The target is a bacterial EthD domain-containing protein. Its site combines a helical surface carrying several basic side chains with a neighbouring loop and β-strand, and the binder is a nanobody (VHH) of 119 residues.

Target sequence: MMVKLVAIYRKPEDIDAFDKHYFEVHGPLAEKMPGLIKMEVSKIYGTPMGESDLHLMAEMYFESKEALTEALSSSEGRAAGKDLRGFAGPIVSMHFAEVV

Starting nanobody sequence: ELQLVESGGGLVQAGGSLTVSCAASGDVLFIIVMGWSRQAPGKERELVAEIVSEDSIEYADTVKGRFTISRDNAKNTLYLQMNSLKPEDTAMYYCAADLFDGGRIKEHWGQGTQVTVSG

Predicted starting complex, target first:
């Protein structure tokens, strides 16, 4: 059963600096995780009632819960996690999701 | 819940060697990075060494070349081999780990192990 690792980011203090690091450094690190089927990155542009306090959502697809767990505990996954801590630790939340 | 338990501290003479270890148990699967920090009386806690993988290790300048950090993933145990010890290395040594906890990245600490270098 397909699953996702979902990263959701609140608006950073400096959006341009965040975006530059994300797409130039973090994204490439995350793409190296073993078992990753695809990664979809979306910029959040609002809510039905106005502005959102969120900025960006990344959805990383894996074939199973076991594959996702292996990816996170791999050297590639830990390197992405260390980078994540450095540039976005205070603003990121991470979630596991099942595709139903 | 992550638990970190340090051991191996003690009294050693200047120029000597000592290995401290940190056993991690509980929610160890999502540990991102582990490391050692130290605090001498009246001083701020300082990073000593940090490890993500065998190819991603950082050392404080004050210990570089003398200390070696390593991690045994099968045993979930972190080590710090300390060689050429100096009285200035006297401190409480703390194991730390960053992991995902409640959807956030959080830092966890052990209770520490005392290293005392005499002479």
């Amino acid at each position: 059963m397909m699953v996702k690792l979902v990263a959701i980011y609140r608006k950073p203090e400096d959006i341009d600096a965040f975006d530059k690091h994300y797409f130039e450094v973090h994204g490439p690190l995350a793409e190296k995780m073993p078992g990753l089927i695809k990664m979809e990155v979306s910029k959040i542009y609002g809510t039905p009632m106005g502005e959102s306090d969120l900025h960006l959502m990344a959805e990383m697809y894996f074939e199973s819960k076991e594959a996702l767990t292996e990816a996170l505990s791999s050297s590639e996954g830990r390197a992405a996690g260390k980078d994540l801590r450095g540039f976005a630790g205070p603003i990121v939340s991470m979630h596991f999701a099942e595709v139903v | 819940e992550l638990q970190l338990v340090e051991s191996g501290g003690g009294l050693v003479q200047a120029g000597g060697s000592l290995t401290v270890s940190c056993a991690a148990s509980g929610d160890v699967l999502f540990i991102i990075v582990m490391g050692w920090s130290r605090q001498a009386p009246g001083k701020e806690r300082e990073l000593v060494a940090e490890i993500v993988s065998e190819d991603s290790i950082e050392y404080a300048d004050t210990v570089k070349g003398r200390f070696t950090i390593s991690r045994d993933n099968a045993k979930n145990t972190l080590y710090l081999q300390m060689n050429s010890l100096k009285p200035e290395d006297t401190a409480m040594y703390y194991c730390a780990a960053d992991l995902f906890d409640g959807g956030r990245i959080k830092e966890h600490w052990g209770q520490g192990t005392q290293v005392t270098v005499s002479g």

All structures and binding effects are computational predictions, not experimental measurements. Residues are numbered sequentially along each chain, without an antibody numbering scheme. Each mutant is built on the running best, initially the starting design, and compared with it.

The first mutant, I32->Q in CDR1, is a predicted regression from the running best. Binder I32 rests against target G81 and K82, whereas the glutamine mutant cannot be placed on the target with confidence. Glycine leaves the helix backbone exposed, and a nonpolar side chain probably covers that surface better than an amide that needs hydrogen-bond partners. Isoleucine is retained.

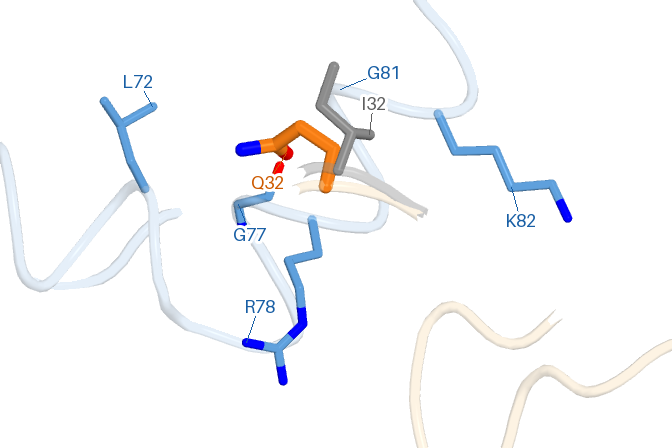
I32->Q beside target L72, G77, R78, G81 and K82, with the old side chain in gray, the new one in orange and target residues in blue. Here and below, any dashes link polar atoms that lie close in one sampled model; the text counts only contacts that most of the models share.

The modelled interface for S56->D/D101->E is likely far better than that of the running best. In CDR2, S56 only grazes target K82, while D56 forms a salt bridge with it. Position 101 in CDR3 makes no lasting target contact as either aspartate or glutamate. The new charge pair is the more obvious explanation, but this mutant does not separate the two substitutions. Both are carried forward.

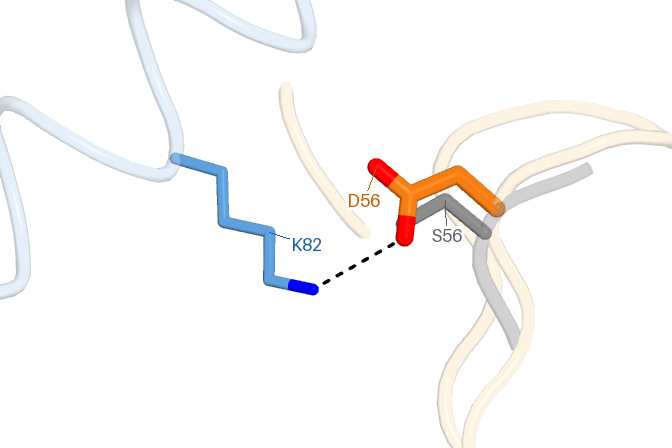
S56->D with target K82.

Introduced into the running best, I105->N produces a large loss in predicted binding. I105 in CDR3 lies against target L84 and R85, and no reliable binding mode emerges with asparagine. A short polar side chain is presumably a poor partner for a leucine and the aliphatic stem of an arginine. The substitution is dropped.

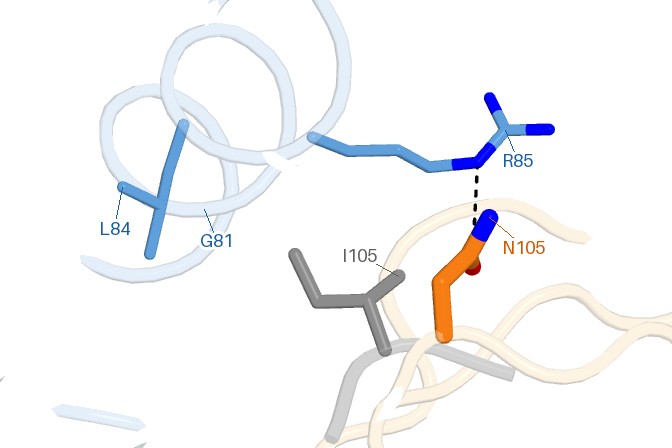
I105->N with target G81, L84 and R85.

As a result of G103->V, predicted affinity toward the target is lost. G103 in CDR3 makes a main-chain hydrogen bond to the backbone of target M94. Valine preserves this bond and adds packing against target S93 and H95, so the contacts alone do not explain the loss. A β-branched residue may strain a loop conformation that glycine adopts easily, and glycine stays.

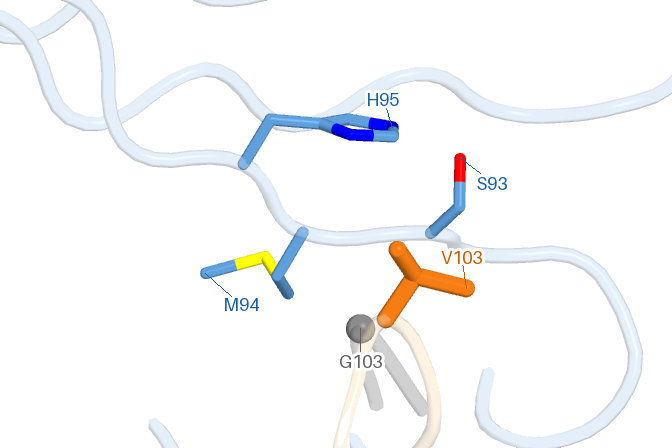
G103->V with target S93, M94 and H95.

The V52->I mutant is computed to be a large regression from the running best. V52 in CDR2 sits against target R78 and K82, but with isoleucine the complex is no longer well defined. The substitution adds just one methylene group and preserves hydrophobicity, which suggests that there is little spare room beside these two long side chains. Valine is kept.

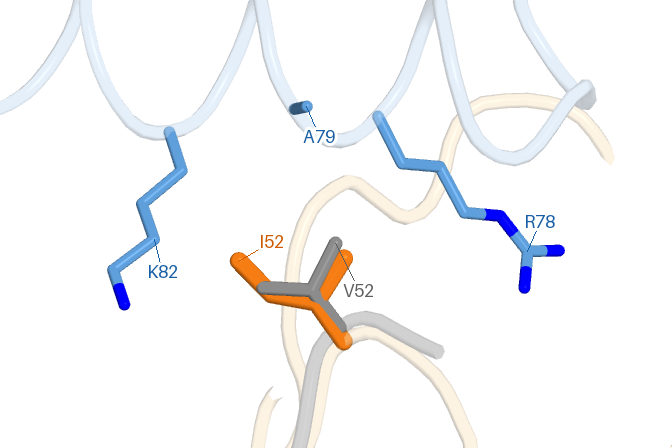
V52->I with target R78, A79 and K82.

For K106->Y, the predicted interface is likely far worse than that of the running best. K106 in CDR3 has no persistent contact with the target, yet the tyrosine mutant lacks a dependable docked arrangement. No direct contact accounts for this, although an effect on the shape of the loop is possible. The mutant is set aside.

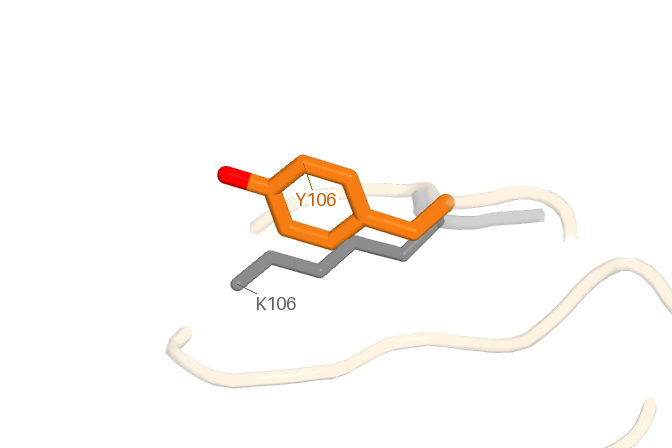
K106->Y, with no target residue near enough to be drawn.

Placed in the running best, E58->D produces a gain in predicted binding. This CDR2 position forms a salt bridge with target K82 both before and after the substitution, so the type of contact is unchanged. The shorter aspartate may position its carboxylate better, or give up less flexibility on pairing with the lysine. The mutant becomes the running best.

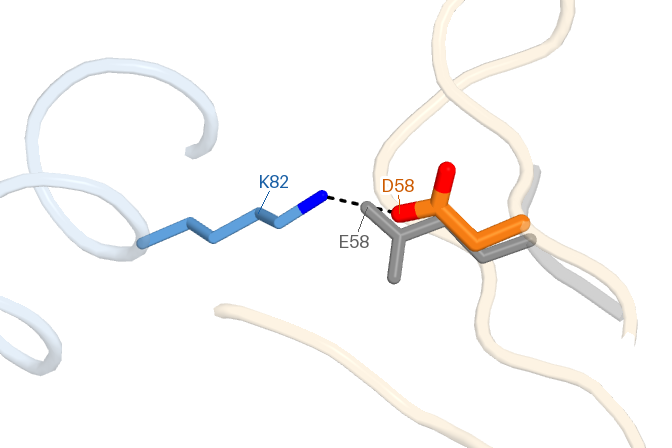
E58->D with target K82.

With L29->I/I32->V, much of the predicted affinity is lost. In the running best, CDR1 residue L29 touches target T69, and binder I32 lies across target R78, G81 and K82. The double mutant has no convincing placement. Altered branching at position 29 or reduced bulk at position 32 could each loosen the fit, but their effects cannot be told apart. Neither is carried forward.

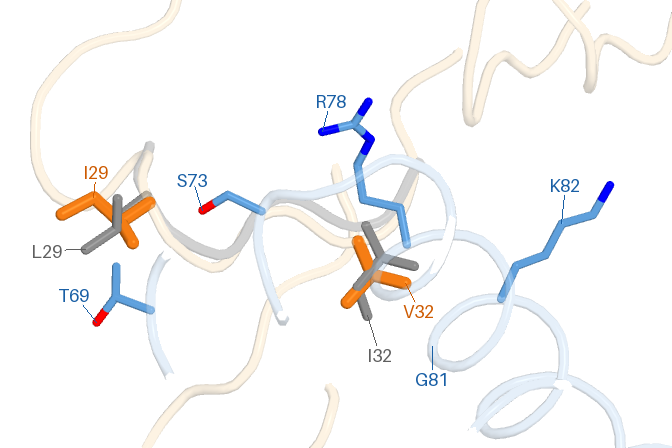
L29->I/I32->V with target T69, S73, R78, G81 and K82.

The I105->F mutant ranks as a large predicted regression. Phenylalanine keeps the contacts of isoleucine with target L84 and R85 and also reaches target G89 and V92. Elsewhere, however, binder R104 loses its hydrogen bond to the backbone of target V92, and binder F30 loses contact with target T69. Binder R104 is also no longer near the like charge of target R10, but any relief is evidently insufficient. The ring may displace the binder, and together with the asparagine result this suggests that position 105 needs a nonpolar side chain of moderate size. Isoleucine remains.

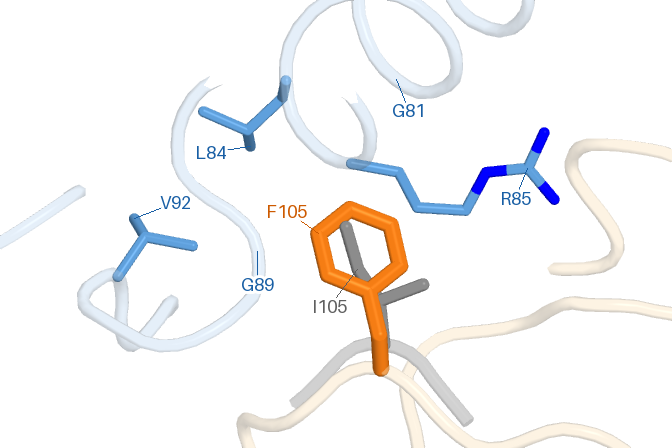
I105->F with target G81, L84, R85, G89 and V92.

The computed interface for D98->Q is likely much poorer than that of the running best. D98 in CDR3 lies against target R85 and forms a salt bridge with it, while the glutamine mutant cannot be positioned reliably. Glutamine can still form hydrogen bonds, but it is longer and uncharged, so the missing charge pair is a plausible cause. Aspartate is retained.

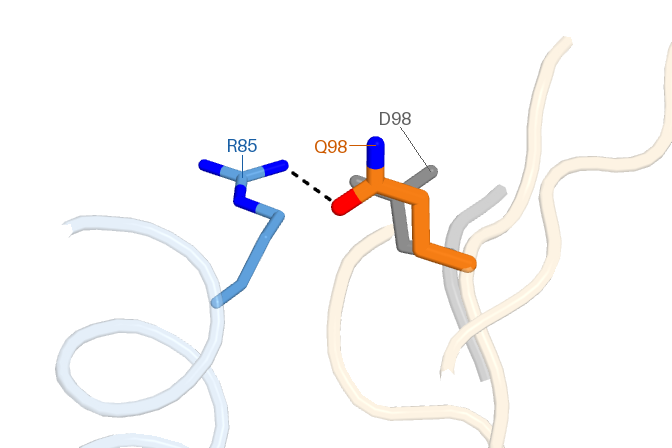
D98->Q with target R85.

Introducing G103->W produces a large loss in expected binding. The backbone hydrogen bond between binder G103 and target M94 gives way to a complex of uncertain geometry. Valine at this position is unfavorable and tryptophan more so, consistent with a close approach to the target strand that tolerates side-chain bulk poorly. Glycine is again kept.

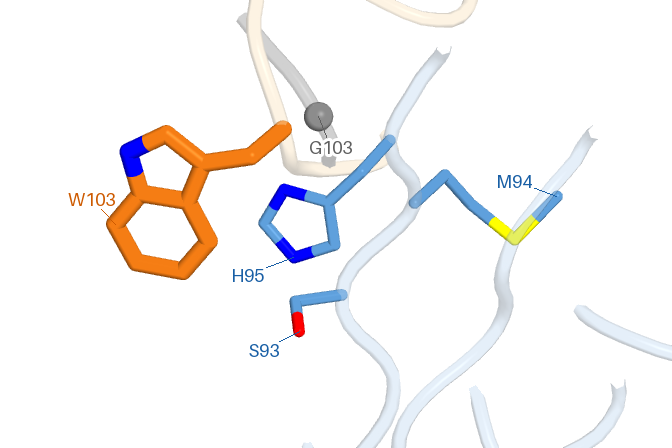
G103->W with target S93, M94 and H95.

As a result of V52->E, modelled affinity falls sharply. Binder V52 fits against target R78 and K82, and its backbone hydrogen-bonds to that arginine. Glutamate might seem a natural partner for two basic residues, yet it yields no trustworthy binding mode. Since isoleucine also fares badly, the position appears to depend on a compact shape, for which a complementary charge is no substitute. The running best is unchanged.

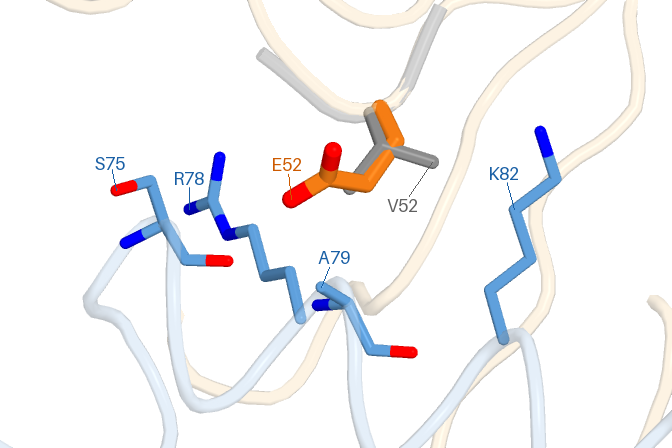
V52->E with target S75, R78, A79 and K82.

The F30->Q mutant is predicted to fall far below the running best. F30 in CDR1 contacts target T69, L72 and F96, a largely hydrophobic patch where helix and strand meet. With glutamine, the placement of the binder becomes uncertain. An amide probably cannot replace the broad nonpolar face that the ring offers to this patch, and phenylalanine stays.

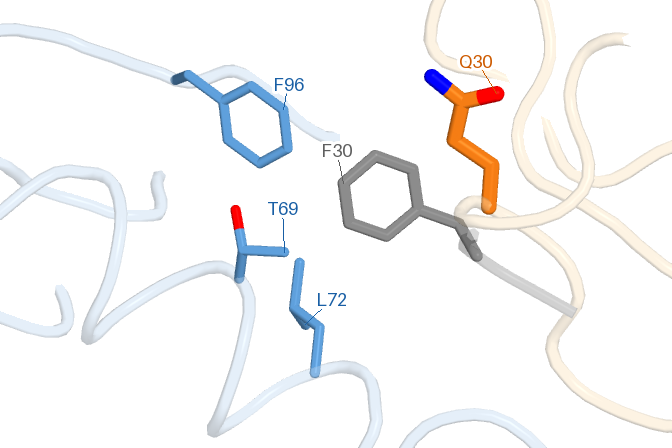
F30->Q with target T69, L72 and F96.

For I32->F, the modelled interface is likely better than that of the running best. Phenylalanine keeps the contacts with target R78, G81 and K82 and extends to target R85. In addition, the backbone of binder L29 gains a hydrogen bond to target S73, and binder F100 comes to rest on target G81. The flat ring seems well suited to the shallow space over the glycine, bordered by arginine and lysine stems. The substitution is carried forward.

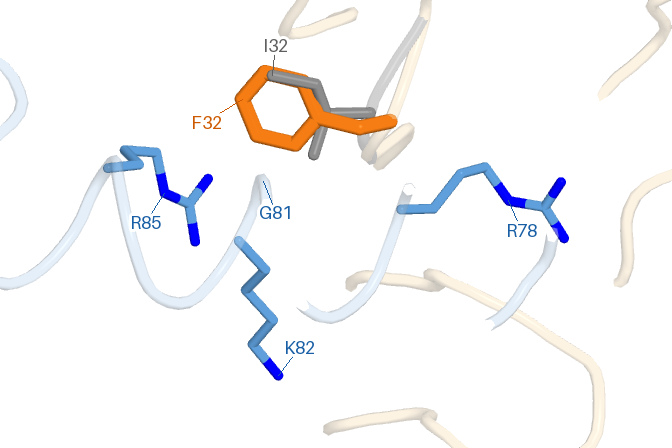
I32->F with target R78, G81, K82 and R85.

Introduced into the running best, D56->N produces essentially no net change in predicted binding. The salt bridge from binder D56 to target K82 disappears, and asparagine only brushes target A79 and K82. Binder V33 also loses contact with that lysine, but binder E50 gains a salt bridge to it. Neighbouring acids may therefore compensate for one another, which cautions against crediting the earlier double substitution solely to the charge at position 56. Aspartate is kept.

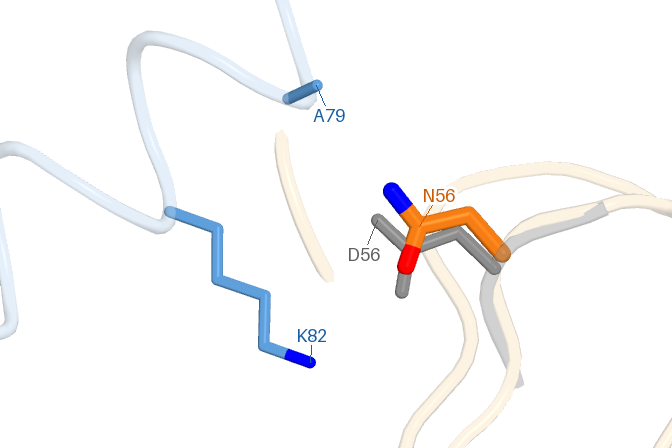
D56->N with target A79 and K82.

Following F32->D, predicted affinity is greatly reduced. Binder F32 spans target R78, G81, K82 and R85, whereas the aspartate mutant has no well-supported position on the target. Despite the basic surroundings, this position seems to reward nonpolar coverage: phenylalanine improves on isoleucine, while glutamine and aspartate are both unfavorable. The substitution is dropped.

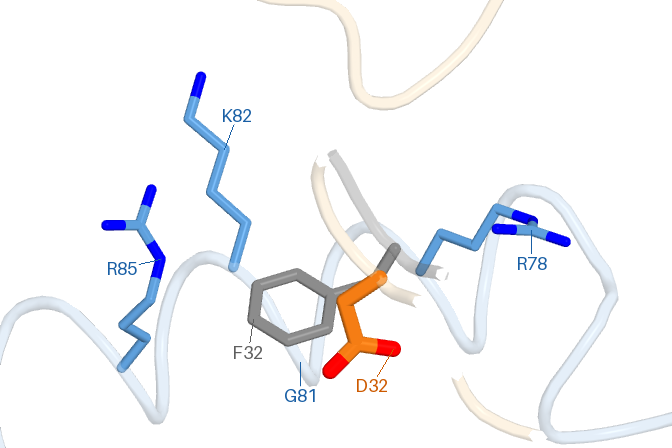
F32->D with target R78, G81, K82 and R85.

The F30->Q mutant, now made in the design carrying F32, is again a large predicted regression. The contacts of the ring with target T69, L72 and F96 shrink to a marginal touch on L72. Binder L29 also loses target T69, and binder F100 loses target G81. These wider changes suggest that binder F30 helps to seat both CDR1 and CDR3, a role that the ring at position 32 does not take over. The mutant is not kept.

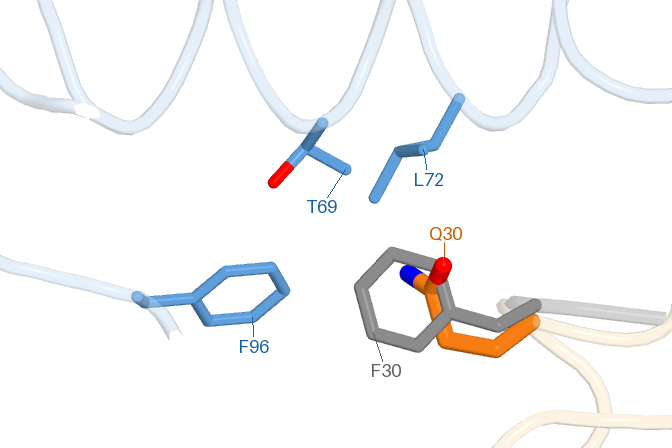
F30->Q in the F32 design, with target T69, L72 and F96.

The best design overall carries I32->F/S56->D/E58->D/D101->E. It is predicted to bind far better than the starting design, and its interface is modelled with confidence.

Final nanobody sequence: ELQLVESGGGLVQAGGSLTVSCAASGDVLFIFVMGWSRQAPGKERELVAEIVSEDDIDYADTVKGRFTISRDNAKNTLYLQMNSLKPEDTAMYYCAADLFEGGRIKEHWGQGTQVTVSG

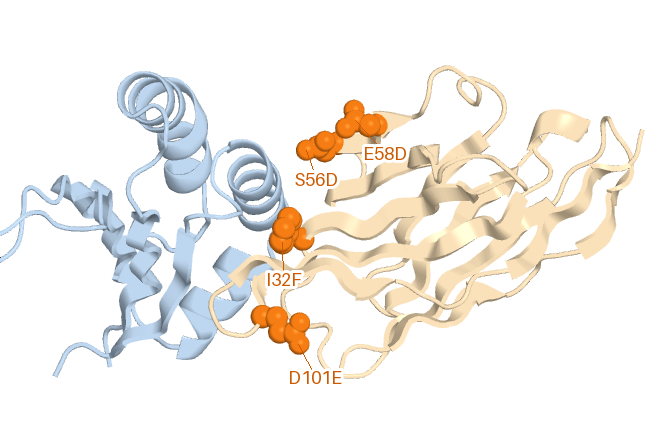
The whole final complex, with the target in pale blue, the binder in pale orange and the side chains that differ from the start as orange spheres.

For this target, the predictions favor closely fitted nonpolar side chains on the helical surface, with acidic partners for its basic residues nearby. In CDR1, they favor an aromatic ring at position 30 against target T69, L72 and F96, and another at position 32 over target G81. Binder position 52 does best with a compact valine against target R78 and K82, and position 105 with isoleucine against target L84 and R85. Along the strand, glycine is preferred at binder position 103, where the main chain pairs with target M94, while binder R104 hydrogen-bonds to the backbone of target P90 and V92.

The favored charge pattern places binder E50 and D98 at target R85, and binder D56 and D58 at target K82. Aspartate is preferred to glutamine at position 98 and to glutamate at position 58, whereas position 56 tolerates asparagine. The predictions disfavor polar or charged replacements at binder positions 30, 32, 52 and 105, even where a basic target residue is close. They also disfavor added bulk at positions 52, 103 and 105, even when it creates new contacts, and tyrosine at position 106, although the lysine it replaces makes no lasting contact with the target.